The surface covered by this nanobody was a helix bearing a tyrosine and a glutamate, flanked by a strand, a charged loop and the C-terminal isoleucine of the target chain. That target was an NFACT RNA-binding domain-containing protein from Yasminevirus sp. GU-2018.

Target sequence: MKDYEYESAQDECVYKIRVGESAQENWDLIDASNQNDVWFHVEGHPSCHVVLSLEDRKKKPHKSVINYCASLCKEGSKLKDSRNTVIIYTEIKNVKKADKPGAVYTKQTKTVKI

Starting nanobody: DVQLQESGGGLVQAGGSLRLSCAASGSLSEHFLLGWWRQAPGKEREFVARILLRKHERLADSVKGRFTISIDSAENTLALQMNRLKPEDTAVYYCFAIGDGEYWGQGTQVTVSS

Predicted starting complex, target first:
């Protein structure tokens, strides 16, 4: 489990971000996250799970924060040296564990291409 | 919004060196990822190097030990030092920045003769 901080000048705050380093850590990260935290994953490929902690913030994170979290996802995948990688993201409340460790079902996902 | 302009390309014999520079017309400090990609004739663009949060460097395996990525202390300038150049390094080299969006330079030609 890796912890990151991202200072956002636009949002005038420091975001905390966590990255799972194994299938089990990816599930543990879901369990440790709040329902409104934002979960990221590479679409259609194995990758680390990335969670952006929102704490009590009500405003949407600036796009640079979303792009940073997406970049961390991409770096933890086989697509790290590719262009136009699609990253899906959604709130933790929309993420459910599936049958195999690290596997999930999602709904209401958004995408960013990085 | 940032505009990126590469310089320092040219013709060099195998084993030689070149230093590429990337100048910016806006603020690079708001871009968490800065890097270089290249495109040889008839091929897709490929990753060369990037620096994350101005301190975490990663280079492609094909250029490790030969290329160095850096940020000039004078601000708004990204550099790529290319040593022990090989004919397979021949390409158009593109400067690249990610923050609130994805920004590319127009490219500079590097030609390595055998």
């Amino acid at each position: 489990m890796k912890d990151y901080e991202y200072e956002s000048a636009q949002d005038e705050c420091v975001y905390k971000i966590r990255v799972g380093e194994s299938a089990q850590e990816n599930w543990d990260l879901i369990d440790a996250s709040n329902q409104n935290d934002v979960w990221f994953h590479v679409e259609g490929h194995p990758s680390c799970h990335v969670v952006l902690s929102l704490e009590d913030r009500k405003k949407k994170p600036h796009k640079s924060v979303i792009n940073y979290c997406a970049s961390l996802c991409k770096e933890g995948s086989k697509l790290k040296d590719s262009r136009n990688t699609v990253i899906i993201y959604t709130e933790i409340k929309n993420v459910k564990k599936a049958d195999k460790p690290g596997a999930v079902y999602t709904k209401q996902t958004k995408t960013v291409k990085i | 919004d940032v505009q990126l302009q590469e310089s320092g390309g040219g013709l060099v014999q195998a084993g030689g060196s070149l230093r590429l520079s990337c100048a910016a017309s806006g603020s690079l400090s708001e871009h968490f990822l800065l890097g270089w990609w290249r495109q040889a004739p008839g091929k897709e663009r490929e990753f060369v190097a990037r620096i994350l949060l101005r301190k975490h460097e990663r280079l492609a395996d094909s250029v490790k030990g030969r290329f160095t990525i850096s940020i000039d202390s004078a601000e708004n300038t990204l550099a790529l030092q290319m040593n022990r150049l090989k004919p397979e390094d021949t390409a158009v080299y593109y400067c690249f920045a990610i923050g609130d969006g994805e920004y590319w330079g127009q490219g500079t030609q590097v030609t390595v003769s055998s």

Every structure and every shift in binding was computed, and none was checked by measurement. Numbering runs sequentially along each chain and follows no antibody scheme. Each candidate was made from, and compared with, the best design so far, which we'll call the parent.

## Candidate 1: R58N/D100L

We began with the binder's Arg58, in CDR2, which lay against target Lys80 and formed a salt bridge with Asp81. Asp100, in CDR3, grazed target His62, Lys63, Ser64 and Asn67. R58N/D100L was predicted to be highly detrimental to binding. No reliable pose emerged, leaving either mutation a suspect.

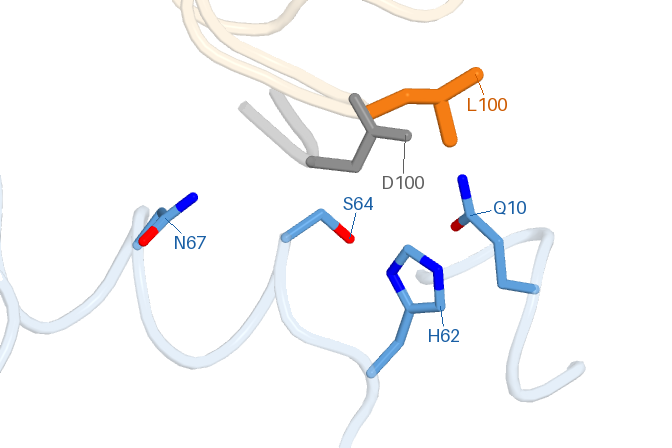
D100L overlaid on the parent's pose near target His62, Ser64 and Asn67, with the old side chain gray, the new one orange and target residues blue. In every panel, a dashed line is a polar contact in that particular model; the text counts only contacts that most of the models share.

## Candidate 2: I98A/E102A

In CDR3, Ile98 rested on the target's terminal Ile114, and Glu102 brushed it. The computed outcome for I98A/E102A was a large loss. The complex could not be modelled with confidence; perhaps two alanines offered too little surface to that hydrophobic residue.

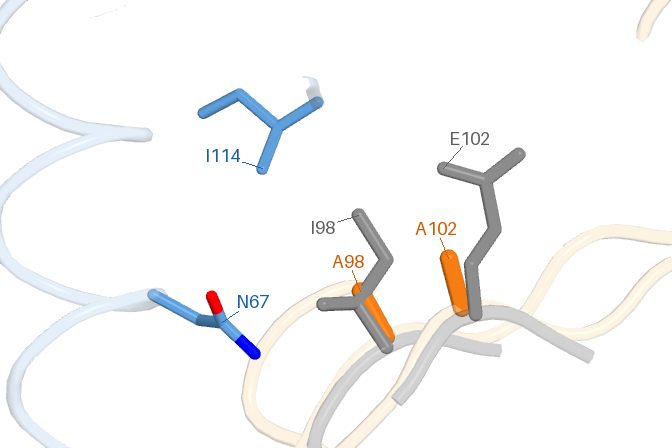
I98A/E102A with target Asn67 and Ile114.

## Candidate 3: R50A/L52I

In CDR2, Arg50 formed a salt bridge with target Glu75, while Leu52 leaned on target Tyr68. Introduced into the parent, R50A/L52I produced a steep drop in predicted binding. The pose became uncertain. Alanine cannot pair with a charge, though the isoleucine may also have contributed.

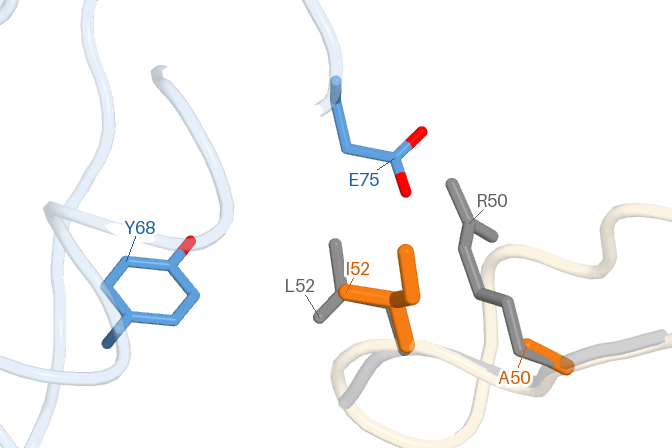
R50A/L52I overlaid on the parent's pose, with target Tyr68 and Glu75.

## Candidate 4: H31F/E102V

His31, in CDR1, had no steady partner, and Glu102 only skimmed target Ile114. The binder carrying H31F/E102V far outperformed the parent in predicted binding and became the new parent.

Phe31 found no lasting contact either, but Val102 packed against Ile114, while the binder's Ile98 lost its contact there. Valine plausibly suited this hydrophobic chain end better than an acid did, though an indirect contribution from Phe31 remained possible.

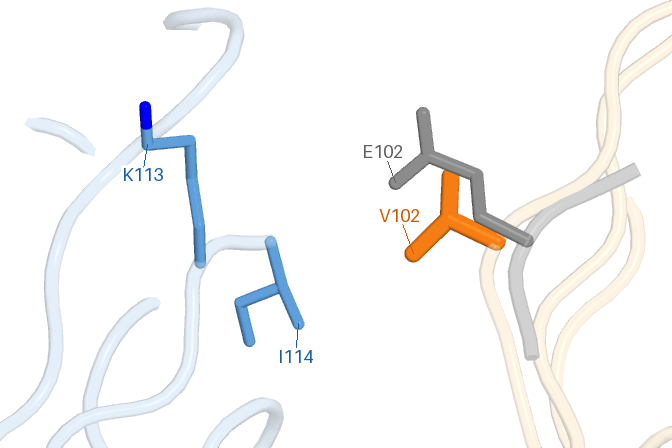
E102V with target Lys113 and Ile114.

## Candidate 5: L33M/L53D

Leu33, in CDR1, made no consistent contact, whereas Leu53, in CDR2, sat against target Tyr6 and Tyr68. Modelling suggested that with L33M/L53D the binder gained affinity. This became the parent, with the earlier pair retained.

Asp53 kept the packing on Tyr68 and added a hydrogen bond to it. Met33 lightly touched target Ser71 and Glu75, and the binder's Asp100 settled against target Lys63. A tyrosine offers a hydroxyl as well as a ring, so a polar partner may have helped, although neither mutation was tried alone.

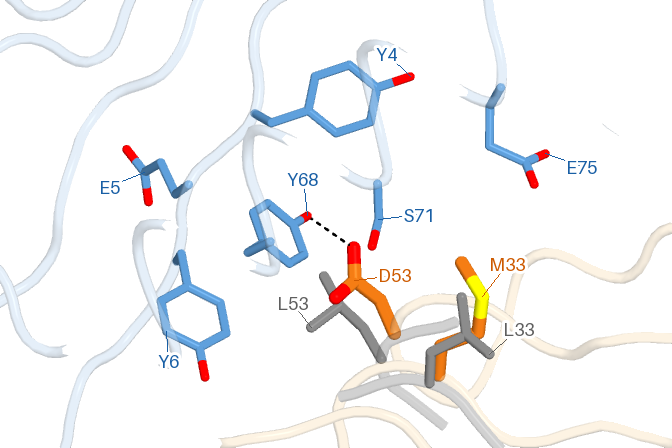
L33M/L53D with target Tyr6, Tyr68, Ser71 and Glu75.

## Candidate 6: F32W/D100P

Phe32, in CDR1, nestled among target Tyr6, Asn67, Tyr68 and Ser71, and Asp100 now lay on target Lys63. With F32W/D100P, predicted binding deteriorated sharply. There was no dependable pose to inspect. Tryptophan may have crowded the site, or proline may have bent CDR3 unfavorably.

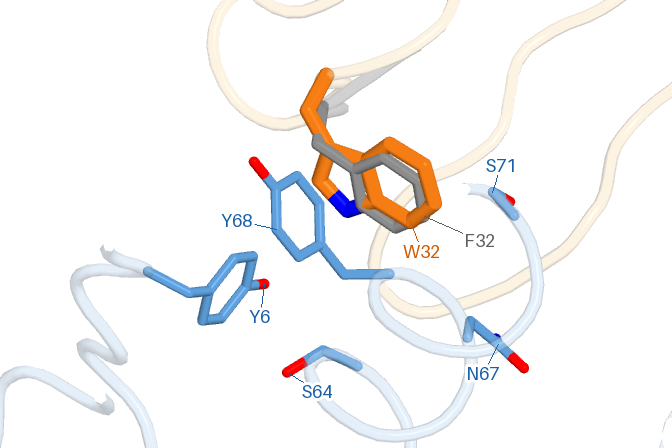
F32W with target Tyr6, Asn67, Tyr68 and Ser71.

## Candidate 7: F32Y/I98V

Phe32 occupied that same site, and in this parent Ile98 again packed on target Ile114. F32Y/I98V was predicted to be strongly harmful to binding.

Yet Tyr32 kept the packing and added hydrogen bonds to target Ser71 and the backbone of Asn67 and Tyr68. Val98 only just reached Ile114. Weaker packing there, or the cost of stripping water from a hydroxyl, might have outweighed the new bonds.

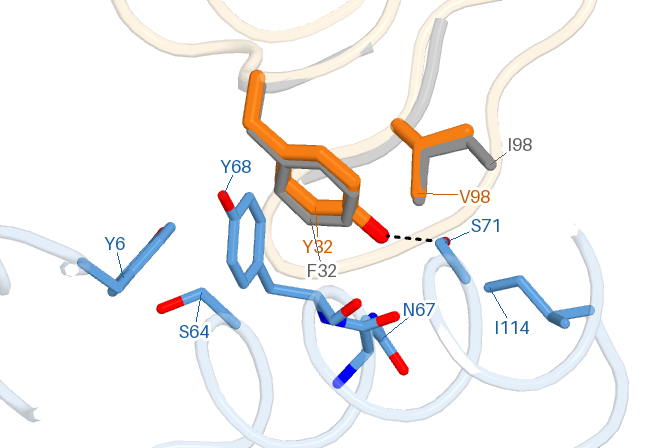
F32Y/I98V with target Tyr6, Asn67, Tyr68, Ser71 and Ile114.

## Candidate 8: L52K/D53T

Leu52 by now only grazed target Tyr68 and Leu72, while Asp53 held its hydrogen bond to Tyr68. Against the parent, the modelled result for L52K/D53T was a loss.

Lys52 formed a salt bridge with target Glu75, but Thr53 scarcely touched Tyr68. Elsewhere in the binder, Arg58 lost its bonds to target Glu75 and Lys80, Arg50 picked up target Asp81, and Asp100 left target Lys63. The new bridge apparently replaced an existing one while the hold on Tyr68 weakened.

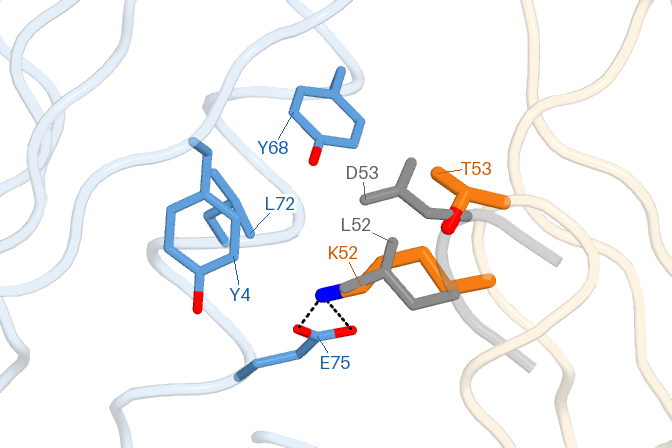
L52K/D53T with target Tyr68, Leu72 and Glu75.

## Candidate 9: F32L/D53S

Phe32 and Asp53 both bore on target Tyr68, the former also reaching Tyr6, Asn67 and Ser71. Introducing F32L/D53S brought a large predicted loss of binding. No convincing pose was found, possibly because two partners of the same tyrosine had shrunk at once.

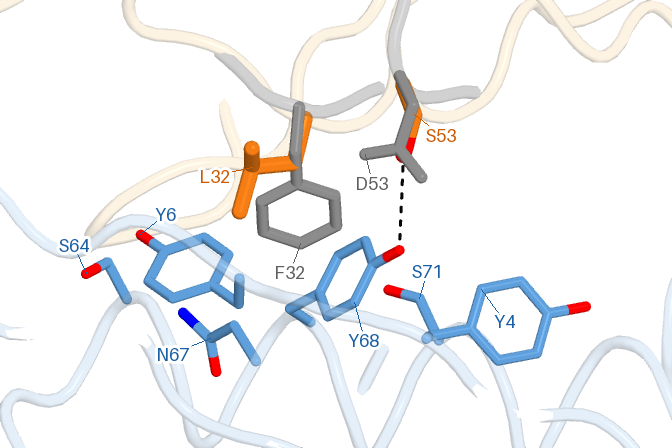
F32L/D53S with target Tyr6, Asn67, Tyr68 and Ser71.

## Candidate 10: E30R/K55R

Neither Glu30 in CDR1 nor Lys55 in CDR2 engaged the target steadily. The binder carrying E30R/K55R roughly matched the parent in predicted binding, and the parent stayed. Neither arginine found a stable partner, which probably explains why even a charge reversal mattered so little.

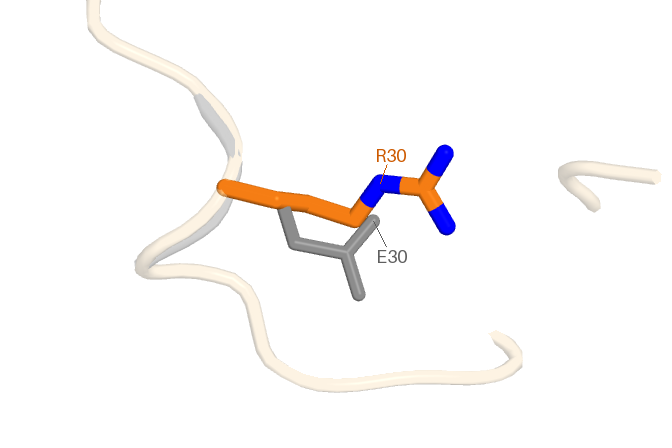
E30R, with no target residue near enough to draw.

## Candidate 11: F32M/I98H

Phe32 lay beside the target's Tyr6 and Tyr68, and Ile98 against its Ile114. Modelling indicated that F32M/I98H cost the binder much of its affinity. Its placement was unresolved. Methionine lacks a flat ring and histidine is more polar than isoleucine, so either contact could have suffered.

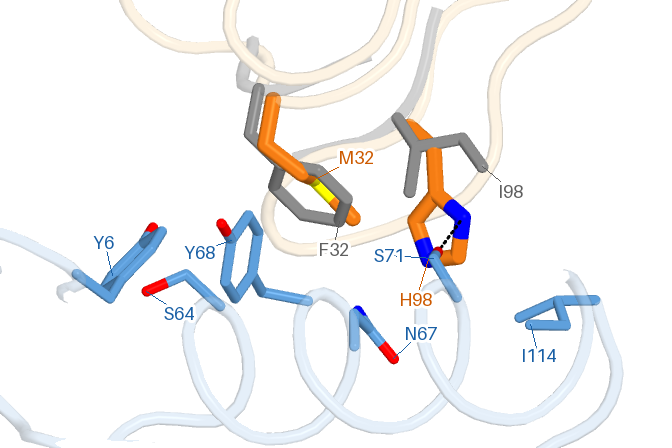
F32M/I98H with target Tyr6, Tyr68 and Ile114.

## Candidate 12: D100I/G101P

In CDR3, Asp100 packed on target Lys63, and Gly101 brushed target Asn67. With D100I/G101P, computed binding fell far below the parent's. No trustworthy pose resulted. Losing an acid beside a lysine could have hurt, as could replacing flexible glycine with rigid proline.

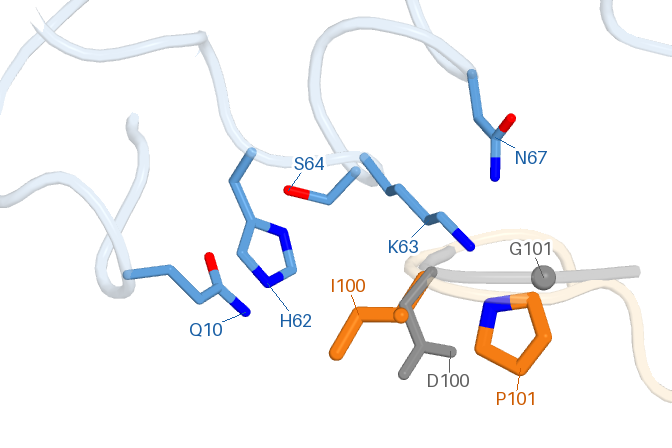
D100I/G101P with target His62, Lys63, Ser64 and Asn67.

## Candidate 13: L52N/D100S

Leu52 sat loosely by target Tyr68 and Leu72, and Asp100 against target Lys63. L52N/D100S was predicted to be detrimental to binding.

Asn52 hydrogen-bonded to target Glu75, and Ser100 made a backbone hydrogen bond to target Asn67 in place of the Lys63 contact. The binder's Arg58 again lost its bonds to target Glu75 and Lys80, while Arg50 gained Lys80 and Asp81. With so many contacts exchanged, they did not clearly explain the loss.

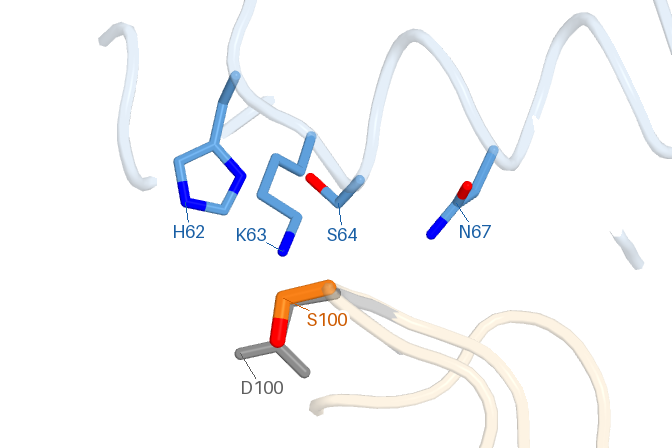
D100S with target His62, Lys63, Ser64 and Asn67.

## Candidate 14: R58N/G101S

In this parent, Arg58 bridged target Glu75 and Asp81 and hydrogen-bonded to the Lys80 backbone, close to that lysine's like charge. Gly101 skimmed target Asn67. The predicted outcome for R58N/G101S was a wash, so the parent was kept.

Asn58 hardly touched Glu75, and Ser101 still only skimmed Asn67. The binder's Arg50, however, took up Asp81 and the Lys80 backbone, apparently compensating, while Asp100 traded target Lys63 for a backbone bond to Asn67. This cast suspicion on D100L in the first candidate, although that parent was different.

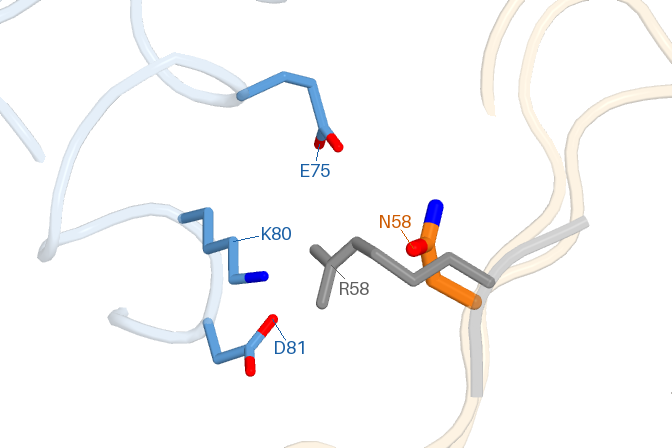
R58N with target Glu75, Lys80 and Asp81.

## Candidate 15: F32L/D100Q

Phe32 contacted the target's helix and Tyr6, while Asp100 met its Lys63. In the model, F32L/D100Q produced a severe loss of binding. The pose was too uncertain to read, and either the missing ring or the missing charge might have been responsible.

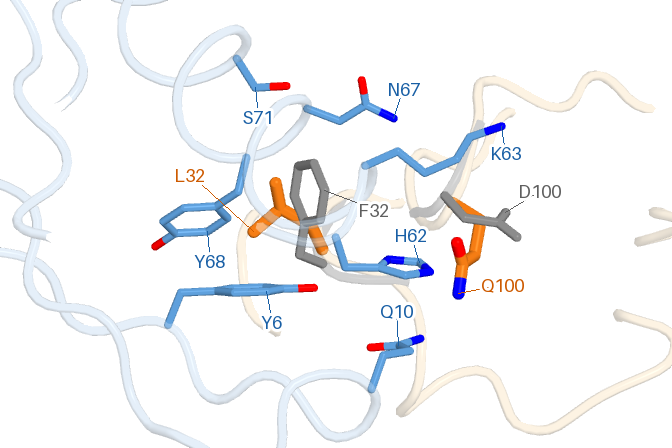
F32L/D100Q overlaid on the parent's pose, with target Tyr6, Lys63, Asn67 and Tyr68.

## Candidate 16: F32M/L52I

Phe32 spanned target Tyr6, Asn67, Tyr68 and Ser71, and Leu52 grazed Tyr68 and Leu72. The binder carrying F32M/L52I was predicted to underperform the parent by a wide margin.

Met32 kept the tyrosines but lost Asn67 and Ser71. Ile52 packed on target Tyr68 and Glu75, and Ile98 reached Asn67, but the binder's Asp53 lost its hydrogen bond and Asp100 slipped off target Lys63. Methionine seemed to fit the site less fully than phenylalanine, though Ile52 may have disturbed its neighbor.

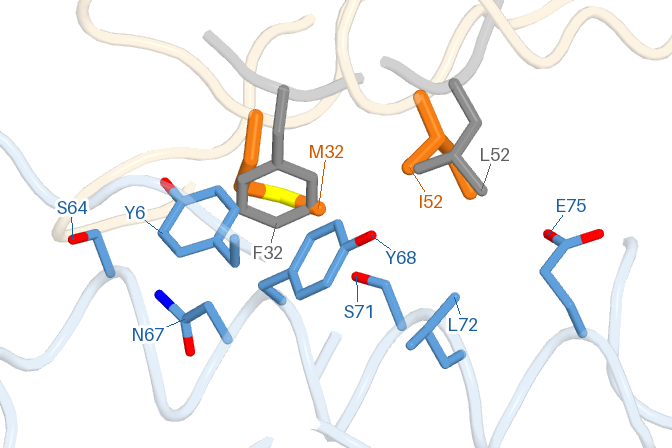
F32M/L52I with target Tyr6, Asn67, Tyr68, Ser71 and Glu75.

## Candidate 17: R50I/D53E

Arg50 paired with target Glu75, and Asp53 with target Tyr68. Modelling suggested that with R50I/D53E the binder lost affinity. Glu53 preserved both the hydrogen bond and the packing, whereas Ile50 made only glancing contact with Glu75. The broken salt bridge was therefore the likelier cause.

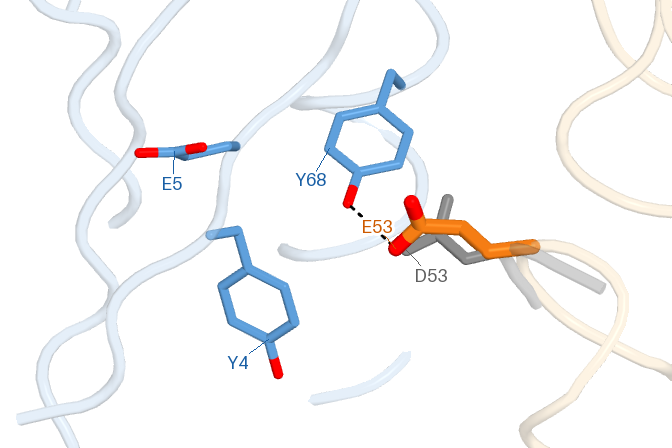
D53E with target Tyr4, Glu5 and Tyr68.

## What the predictions favor

The best design was candidate 5, carrying H31F/L33M/L53D/E102V. Its interface was modelled with confidence, and its predicted binding was far better than the starting nanobody's.

Final nanobody: DVQLQESGGGLVQAGGSLRLSCAASGSLSEFFMLGWWRQAPGKEREFVARILDRKHERLADSVKGRFTISIDSAENTLALQMNRLKPEDTAVYYCFAIGDGVYWGQGTQVTVSS

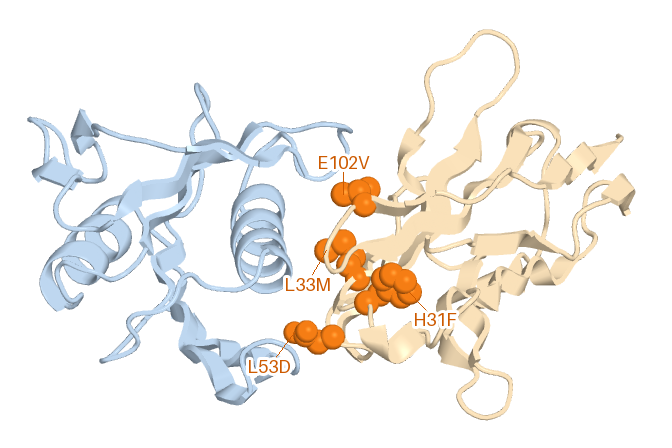
The final complex, with the target pale blue, the binder pale orange and side chains that differ from the start as orange spheres.

Since mutations always came in pairs, each positional preference is an inference. Along the target's helix, the predictions favored phenylalanine at binder position 32: every candidate with tryptophan, tyrosine, leucine or methionine there fared much worse. They favored aspartate at 53 to hydrogen-bond with target Tyr68, arginine at 50 to pair with Glu75, and aspartate at 100 beside Lys63, with the binder's Gly99 backbone bonding to Asn67.

Near target Ile114, they favored branched hydrophobic side chains, isoleucine at 98 and valine at 102. The target's charged loop was covered by the binder's framework residues Trp37, Arg45, Phe47 and Trp104, which were never varied, and by Arg58, which appeared replaceable when Arg50 could compensate. Binder positions 30 and 55 tolerated arginine without benefit.

The changes to avoid, by these predictions, were shrinking Ile98, removing the charge at 50 or 100, and replacing Phe32 or Leu52, even when the substitute offered a new hydrogen bond or salt bridge.